Target, coproporphyrinogen III oxidase from Maritimibacter: MNHSRRILAATAALAAATSMSGCALFGIGPDGSTADPVATAALAVQTRDDFNALASVDSTLPTSGEANYSGFMAGVVKDTQFTGGNPTQIGRMLVGDANFEVAFMASDVDFSGTVSNILAKDETDQNEFYIALTSGTAADVQALLETYDGTSGELTFTNGRLDTPVGTTKNITSNVSGTVTHNGDAIEFGGTTRGYFIGANGEGMFVNAETHEGLTIKENGVDRFGDFGIRLVETN
Starting binder, a 79-residue minibinder: MSFKERVMKKLREEFPEKSEEALEKMFEEFKKMYKDVTGIEITPDLEDIDADEFDIELLDLLIGQFIYSNNFLKRVFGR

The target is an enzyme of the haem synthesis pathway. All structures and outcomes here are computed: the verdicts on binding reflect how good each interface looks to a model, and no experiment stands behind them.

The binder meets the target mainly through its helices 2 and 4. On helix 2, Glu29 forms a salt bridge with target Lys78 and a hydrogen bond to target His212, while Ala22, Lys25 and Met26 also pack against His212. Asp36 hydrogen-bonds to target Thr80, and Met33 and Val37 rest on target Phe82. On helix 4, Leu73 meets target Asn208 and Phe228, Val76 lies against target Tyr130, and Phe77 covers target Phe72, Ala74, Gly229 and Arg231. Near the ends of this surface, loop residue Lys18 pairs with target Glu210, and Arg79 reaches target Tyr196 and Phe206.

The working design is the best design so far. Each mutant is compared with it, and replaces it only if predicted binding improves.

## Mutant 1: Met26 and Asp36

Problem: Helix 2 receives M26S and D36Q. Can a small polar residue replace Met26, and a neutral amide replace the acid at 36?

Solution: Predicted affinity decreases sharply, so the working design stays. Before the change, Met26 packs against target His212 and Asp36 hydrogen-bonds to target Thr80. The model finds no reliable placement for the mutant, so its new contacts cannot be read. A likely factor is that serine offers much less nonpolar surface than methionine, though the two substitutions are not separated.

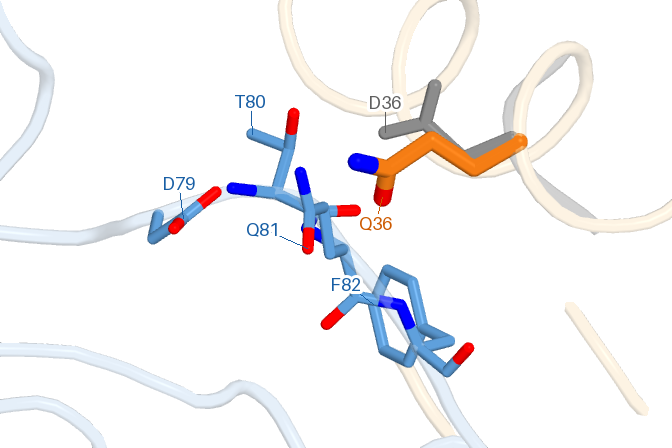
D36Q, with the old side chain in gray, the new one in orange and target residues Asp79, Thr80, Gln81 and Phe82 in blue, the mutant laid onto the earlier pose. These views use one predicted model apiece and draw its polar contacts as dashes; a bond that most other predictions lack is treated as absent in the text.

## Mutant 2: Lys18, Ala22 and Leu73

Problem: K18L removes a charge in the loop, A22Y puts a large ring on helix 2, and L73Y does the same on helix 4. Does the surface accept more bulk and less charge?

Solution: The modelled interaction gets much weaker, and the working design is kept. Lys18 starts in a salt bridge with target Glu210, Ala22 sits against target His212 and Glu213, and Leu73 packs on target Asn208 and Phe228. The mutant has no dependable pose. Leucine cannot pair with an acid, and the two tyrosines may be too large for their places; which change matters most is unknown.

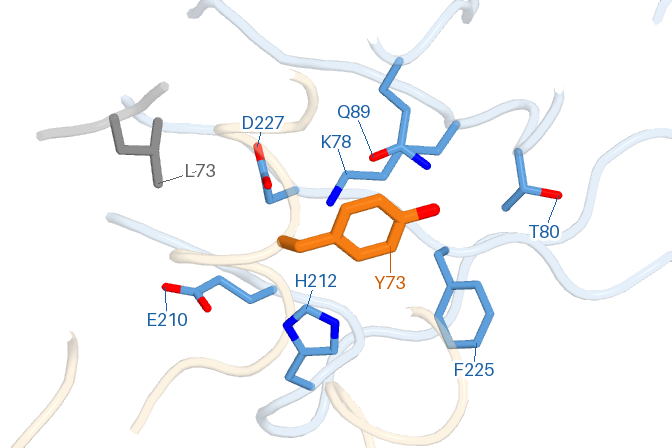
L73Y near target residues Lys78, Thr80, Gln89, Glu210, His212, Phe225 and Asp227, laid onto the earlier pose.

## Mutant 3: Glu29, Lys32 and Ser69

Problem: E29D shortens an acid, K32V swaps a charged chain for a small nonpolar one, and S69N enlarges a polar residue. Are these modest exchanges tolerated?

Solution: The mutant is predicted to weaken binding, and it is set aside. Asp29 keeps the hydrogen bond to target His212 and the packing on Phe225 but loses the salt bridge with target Lys78, probably because its side chain is shorter. Val32 has only slight contact with target Thr80, where Lys32 packs. At 69, the backbone hydrogen bond moves from target Gln126 to Lys78, and the old packing on Gln89 goes. A new hydrogen bond from Ser19 to target Glu213 does not rescue the result.

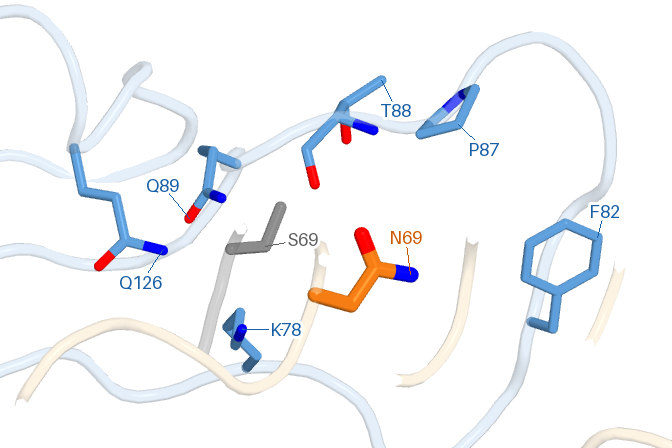
S69N beside target residues Lys78, Phe82, Pro87, Thr88, Gln89 and Gln126.

## Mutant 4: Leu62 and Phe77

Problem: Two helix 4 residues become valine through L62V and F77V. How much does side-chain size count here?

Solution: Predicted affinity decreases, and the working design is unchanged. Leu62 has no steady target contact, and Val62 only grazes target Pro87. Phe77 covers target Phe72, Ala74, Gly229 and Arg231, whereas Val77 just brushes Arg231. The binder also shifts, and Phe72 loses its packing on target Ala74 and Met93. Valine is plausibly too small to fill the space of a phenylalanine ring.

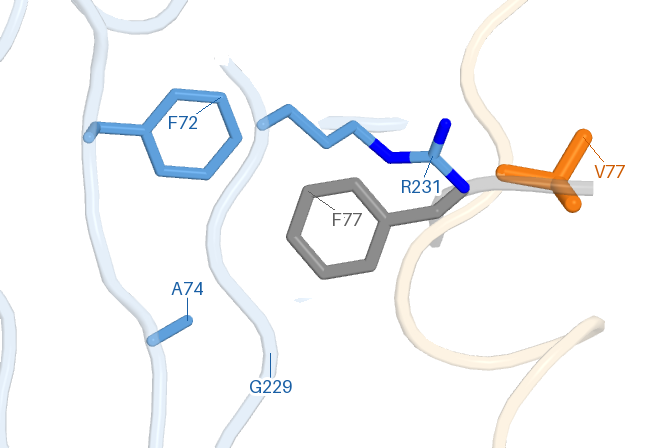
F77V against target residues Phe72, Ala74, Gly229 and Arg231.

## Mutant 5: Lys18, Val76 and Phe77

Problem: K18L appears again, now with V76K and F77L on helix 4. What happens when a charge leaves the loop and another enters the helix?

Solution: The modelled interaction weakens greatly, so nothing is carried forward. In the working design, Lys18 pairs with target Glu210, Val76 packs on target Tyr130, and Phe77 covers its four-residue patch. The model settles on no trustworthy arrangement for the mutant. One inference is that the charge leaves its acidic partner while a new one lands beside an aromatic ring that had a nonpolar neighbour.

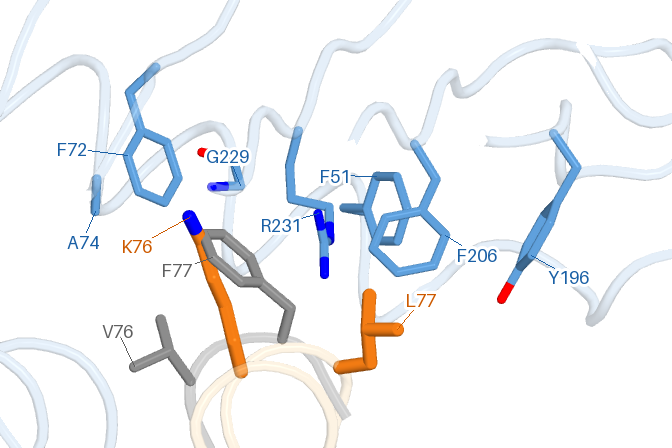
F77L and V76K near target residues Phe51, Phe72, Ala74, Tyr196, Phe206, Gly229 and Arg231, laid onto the earlier pose.

## Mutant 6: Leu62, Tyr68 and Phe72

Problem: L62V is joined by Y68H and F72T, which make this stretch of helix 4 smaller and more polar. Can hydrogen bonds stand in for aromatic packing?

Solution: This mutant is predicted to bind less well, and the working design remains. His68 forms a hydrogen bond to target Asn127, where Tyr68 packs. Thr72 also hydrogen-bonds to Asn127 and packs on target Gln126 and Tyr130, but the contacts of Phe72 with target Ala74 and Met93 disappear. Val62 touches target Pro87 lightly, and Leu61 now packs there. The polar gains probably do not repay the lost nonpolar surface.

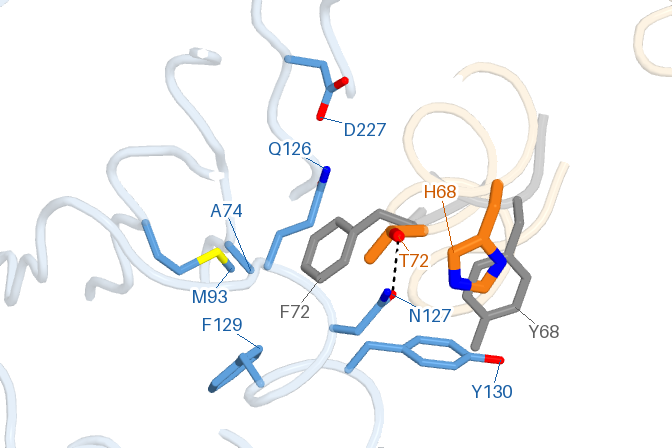
F72T and Y68H among target residues Ala74, Met93, Gln126, Asn127, Phe129, Tyr130 and Asp227.

## Mutant 7: Ala22 and Tyr68

Problem: A22E and Y68E each introduce an acid, one on helix 2 and one on helix 4. Does this surface welcome more negative charge?

Solution: Predicted affinity falls steeply, and both substitutions are dropped. Ala22 lies against target His212 and Glu213, and Tyr68 packs on target Asn127. No confident placement emerges for the mutant. Glu22 would bring a negative charge close to the like charge of target Glu213, a probable source of repulsion, but Y68E may contribute as well.

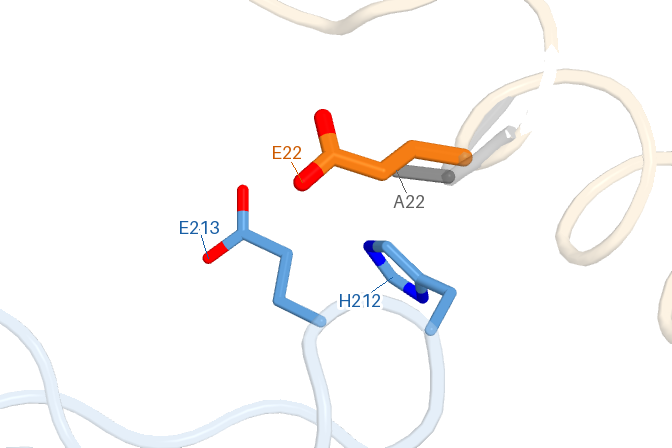
A22E facing target residues His212 and Glu213.

## Mutant 8: Ala22, Leu62 and Leu73

Problem: A22M lengthens a helix 2 side chain, L62Q makes helix 4 more polar, and L73I only reshapes a nonpolar residue. Are these gentler changes easier to accept?

Solution: No: the mutant is predicted to weaken binding severely, and the working design holds. Ala22 starts against target His212 and Glu213, Leu73 against target Asn208 and Phe228, and Leu62 has no steady contact. Again the model gives no pose that can be trusted. Met22 may simply be too bulky for a place held by alanine, but the contacts cannot settle the cause.

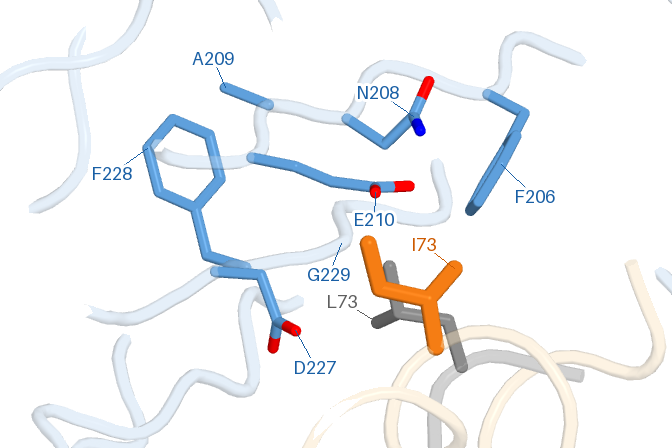
L73I near target residues Phe206, Asn208, Ala209, Glu210, Asp227, Phe228 and Gly229.

## Mutant 9: Lys32, Gln65 and Phe66

Problem: K32Q removes a charge from helix 2, while Q65W and F66L alter helix 4. What does a large aromatic residue do at 65?

Solution: Predicted affinity increases greatly, and all three substitutions enter the working design. Gln65 packs on target Asn86 and Pro87; Trp65 packs on Pro87, Thr88 and Gln89, and its side chain hydrogen-bonds to the backbone of Pro87. Gln32 still packs on target Thr80, and residue 66 has no steady contact before or after. Asp36 gains packing on target Thr80 and Phe82, although Arg75 loses its hydrogen bond to Asn127. The broad tryptophan ring is a reasonable explanation, but not an isolated one.

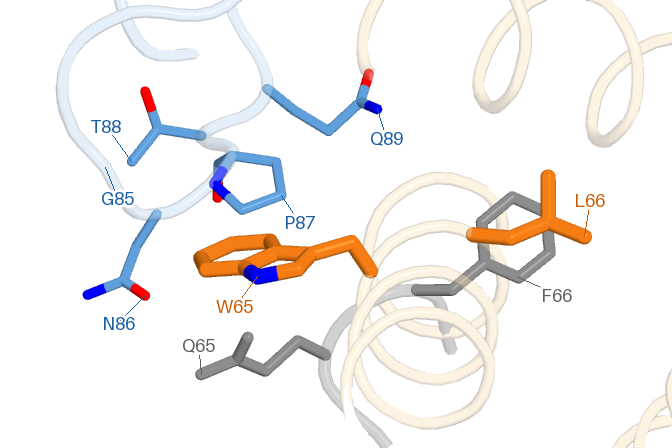
Q65W and F66L beside target residues Gly85, Asn86, Pro87, Thr88 and Gln89.

## Mutant 10: Tyr68 and Arg79

Problem: Y68F deletes a hydroxyl group from helix 4, and R79N shortens the final residue. Are those polar groups needed?

Solution: Predicted affinity is essentially unchanged, so the working design stays as it is. Tyr68 now hydrogen-bonds to target Asn127 as well as packing on it; Phe68 touches Asn127 and Gln89 only lightly. Arg79 has slight contact with target Ser56 and Tyr196, and Asn79 has equally slight contact with Tyr196, Phe206 and Arg231. Contacts from Leu61 and Leu62 to target Pro87 also vanish. Contacts this light at 79 probably count for little, though why the other losses cost nothing is unclear.

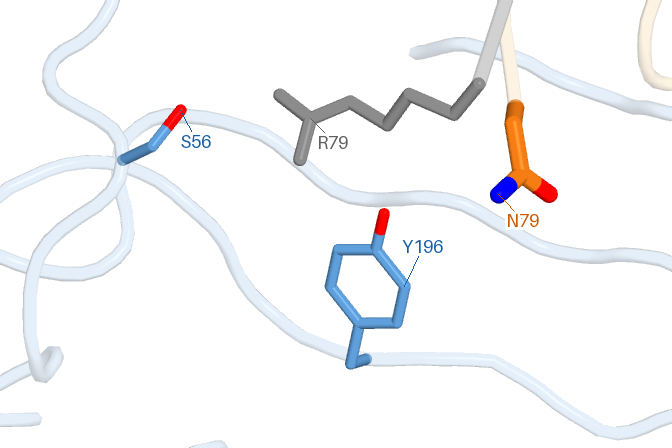
R79N near target residues Ser56 and Tyr196.

## Mutant 11: Lys25, Glu29 and Asp36

Problem: K25L, E29Q and D36Y strip three charges from helix 2. Can packing and neutral hydrogen bonds take their place?

Solution: The modelled interaction becomes far weaker, and the mutant is rejected. Leu25 still packs on target His212. Gln29 keeps its hydrogen bond to His212 and adds one to Gln89, but it cannot form the salt bridge with target Lys78. Tyr36 packs on target Thr80, Gln81 and Phe82 without the hydrogen bond Asp36 makes to Thr80. Losing the charge pair at 29 is a plausible cause, even with new contacts from Phe72 and Phe77.

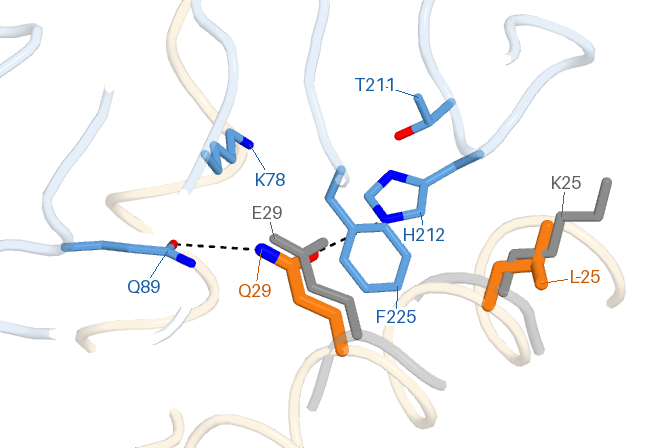
E29Q and K25L near target residues Lys78, Gln89, Thr211, His212 and Phe225.

## Mutant 12: Lys25 and Asn71

Problem: K25T trades a long charged chain for a short polar one on helix 2, and N71K adds a charge on helix 4. Does either region benefit?

Solution: The mutant is predicted to strengthen binding clearly, and both substitutions join the working design. Thr25 still packs on target His212, as Lys25 does, and residue 71 lacks a steady contact throughout. Elsewhere, Phe72 gains target Phe129, Val76 gains Leu133 and Phe77 gains Phe206, while Met33 loses Phe82 and Leu61 and Leu62 lose Pro87. The added nonpolar packing along helix 4 may explain the gain, but the direct contacts at 25 and 71 do not.

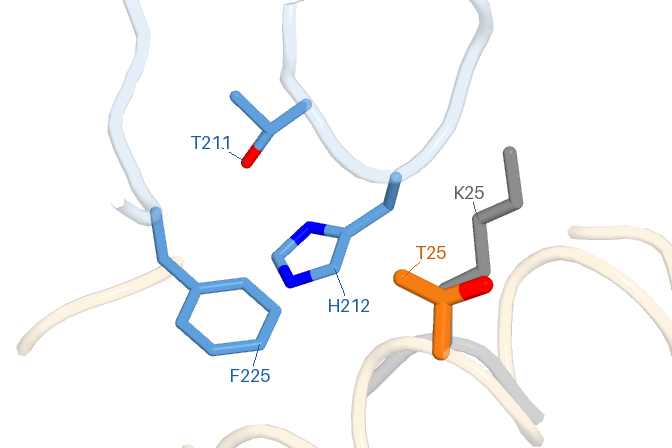
K25T beside target residues Thr211, His212 and Phe225.

## Mutant 13: Trp65, Leu73 and Phe77

Problem: W65M, L73I and F77Y each keep a sizeable side chain on helix 4. Is rough similarity enough?

Solution: Predicted binding weakens dramatically, and the working design is retained. Met65 keeps target Pro87 and Thr88 and adds Phe82 and Gln89. Ile73, however, loses all steady contact with target Gly75, Val76, Asp227 and Phe228. Tyr77 merely skims target Phe51, Tyr196 and Arg231, and the whole binder shifts. The extra hydroxyl of tyrosine may suit the nonpolar part of this patch poorly, though the three effects are entangled.

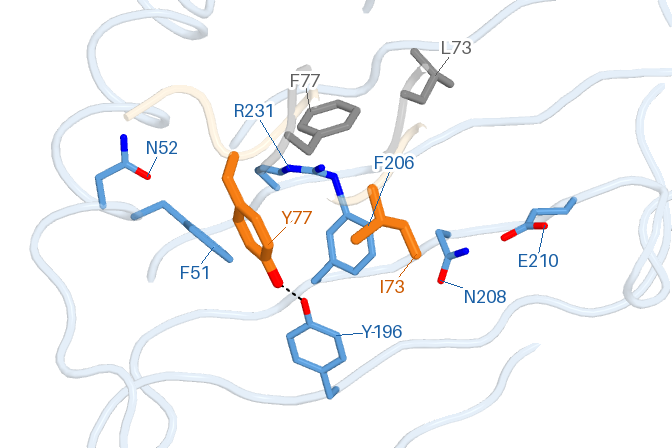
F77Y and L73I near target residues Phe51, Asn52, Tyr196, Phe206, Asn208, Glu210 and Arg231.

## Mutant 14: Phe72 and Leu73

Problem: F72L removes a ring, and L73R places a positive charge near target acids. Can new salt bridges make up for a nonpolar residue?

Solution: Predicted affinity drops heavily, and the working design does not change. Arg73 does form salt bridges with target Glu210 and Asp227, yet it gives up Leu73's packing on Gly75 and Val76. Leu72 still packs on target Gln126 and Tyr130 but not Phe129, and Val76 loses Phe129 and Leu133. Lost nonpolar packing probably outweighs the gained charge pairs.

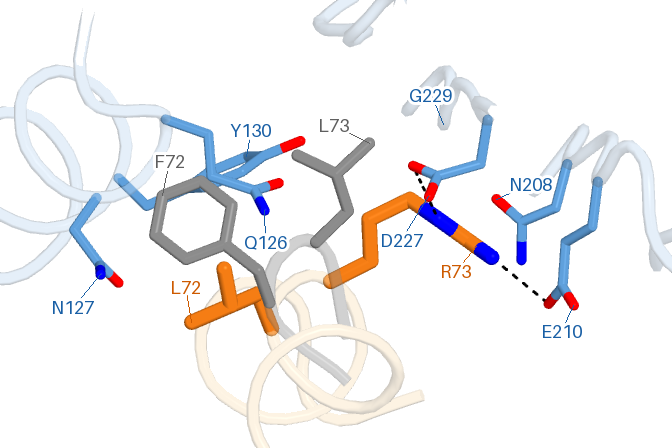
L73R and F72L among target residues Gln126, Asn127, Tyr130, Asn208, Glu210, Asp227 and Gly229.

## Mutant 15: Lys18 and Glu29

Problem: K18L neutralizes a base, and E29R reverses an acid. How does the site respond when both charged positions change?

Solution: The mutant is predicted to weaken binding drastically, so the working design survives intact. There, Lys18 pairs with target Glu210 and Glu213, and Glu29 pairs with target Lys78, hydrogen-bonds to His212 and packs on Phe225. The mutant yields no reliable pose. Arg29 would probably repel Lys78, while Leu18 leaves two acids without their partner.

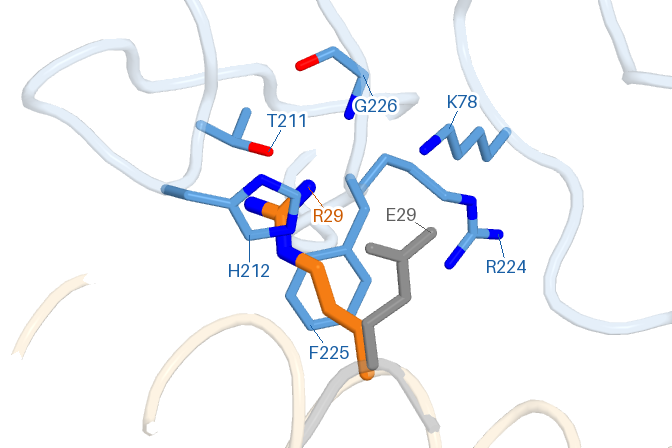
E29R near target residues Lys78, Thr211, His212, Arg224, Phe225 and Gly226, laid onto the earlier pose.

## Mutant 16: Leu73 and Phe77

Problem: L73F enlarges one nonpolar residue, and F77H makes a neighbouring ring polar. Does aromatic character suffice at these positions?

Solution: The modelled interaction is much weaker, and neither substitution is kept. Leu73 packs on target Gly75, Val76, Asp227 and Phe228, and Phe77 on target Ala74, Phe206, Gly229 and Arg231. No confident pose replaces those contacts. Histidine is more polar than phenylalanine, and Phe73 is larger than leucine, so either could disturb the fit.

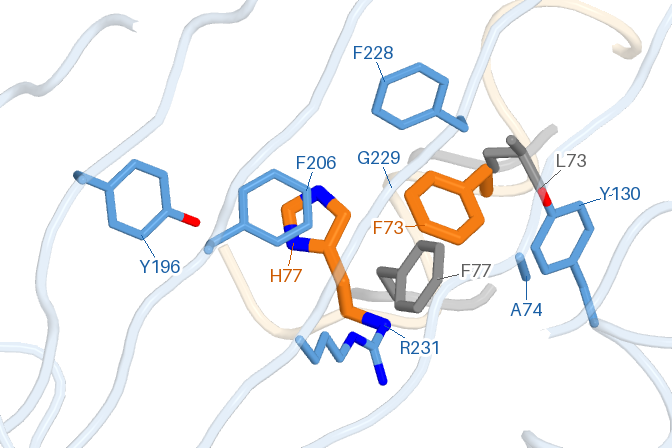
L73F and F77H near target residues Ala74, Tyr130, Tyr196, Phe206, Phe228, Gly229 and Arg231.

## The final design and what the target wants

The best design overall is the working design from mutant 12, which carries K25T, K32Q, Q65W, F66L and N71K. Its predicted affinity is far higher than that of the starting binder.

Final design: MSFKERVMKKLREEFPEKSEEALETMFEEFKQMYKDVTGIEITPDLEDIDADEFDIELLDLLIGWLIYSNKFLKRVFGR

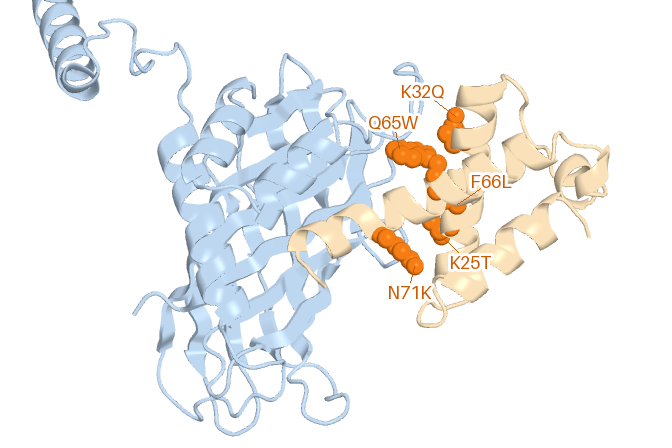
The whole final complex, with the target in pale blue, the binder in pale orange and the side chains that differ from the start as orange spheres.

Every mutant combines substitutions, so these lessons describe what the predictions favor, not proven single effects. On helix 4, they favor leucine at 73 and phenylalanine at 77, against the target's Val76, Phe228, Ala74 and Phe206. Every replacement tried at either position, whether smaller, larger or more polar, belongs to a weakened mutant. Phenylalanine at 72 and valine at 76 add nonpolar packing near target Phe129 and Tyr130, and tryptophan at 65 suits the stretch from Pro87 to Thr88.

Charges need matching partners. The predictions favor lysine at 18, facing target Glu210 and Glu213, and glutamate at 29, facing target Lys78 and His212; shortening, neutralizing or reversing Glu29 always accompanies a loss. Aspartate at 36 and a small alanine at 22 also look worth keeping. Position 25 accepts threonine, and 68 appears to tolerate phenylalanine, but not glutamate in the one mutant that tries it.

What to avoid, then, is bulk or an acid at 22, a lost or reversed charge at 18 or 29, and polar or poorly fitting side chains at 73 and 77. New hydrogen bonds or salt bridges do not reliably repay lost nonpolar packing in these models.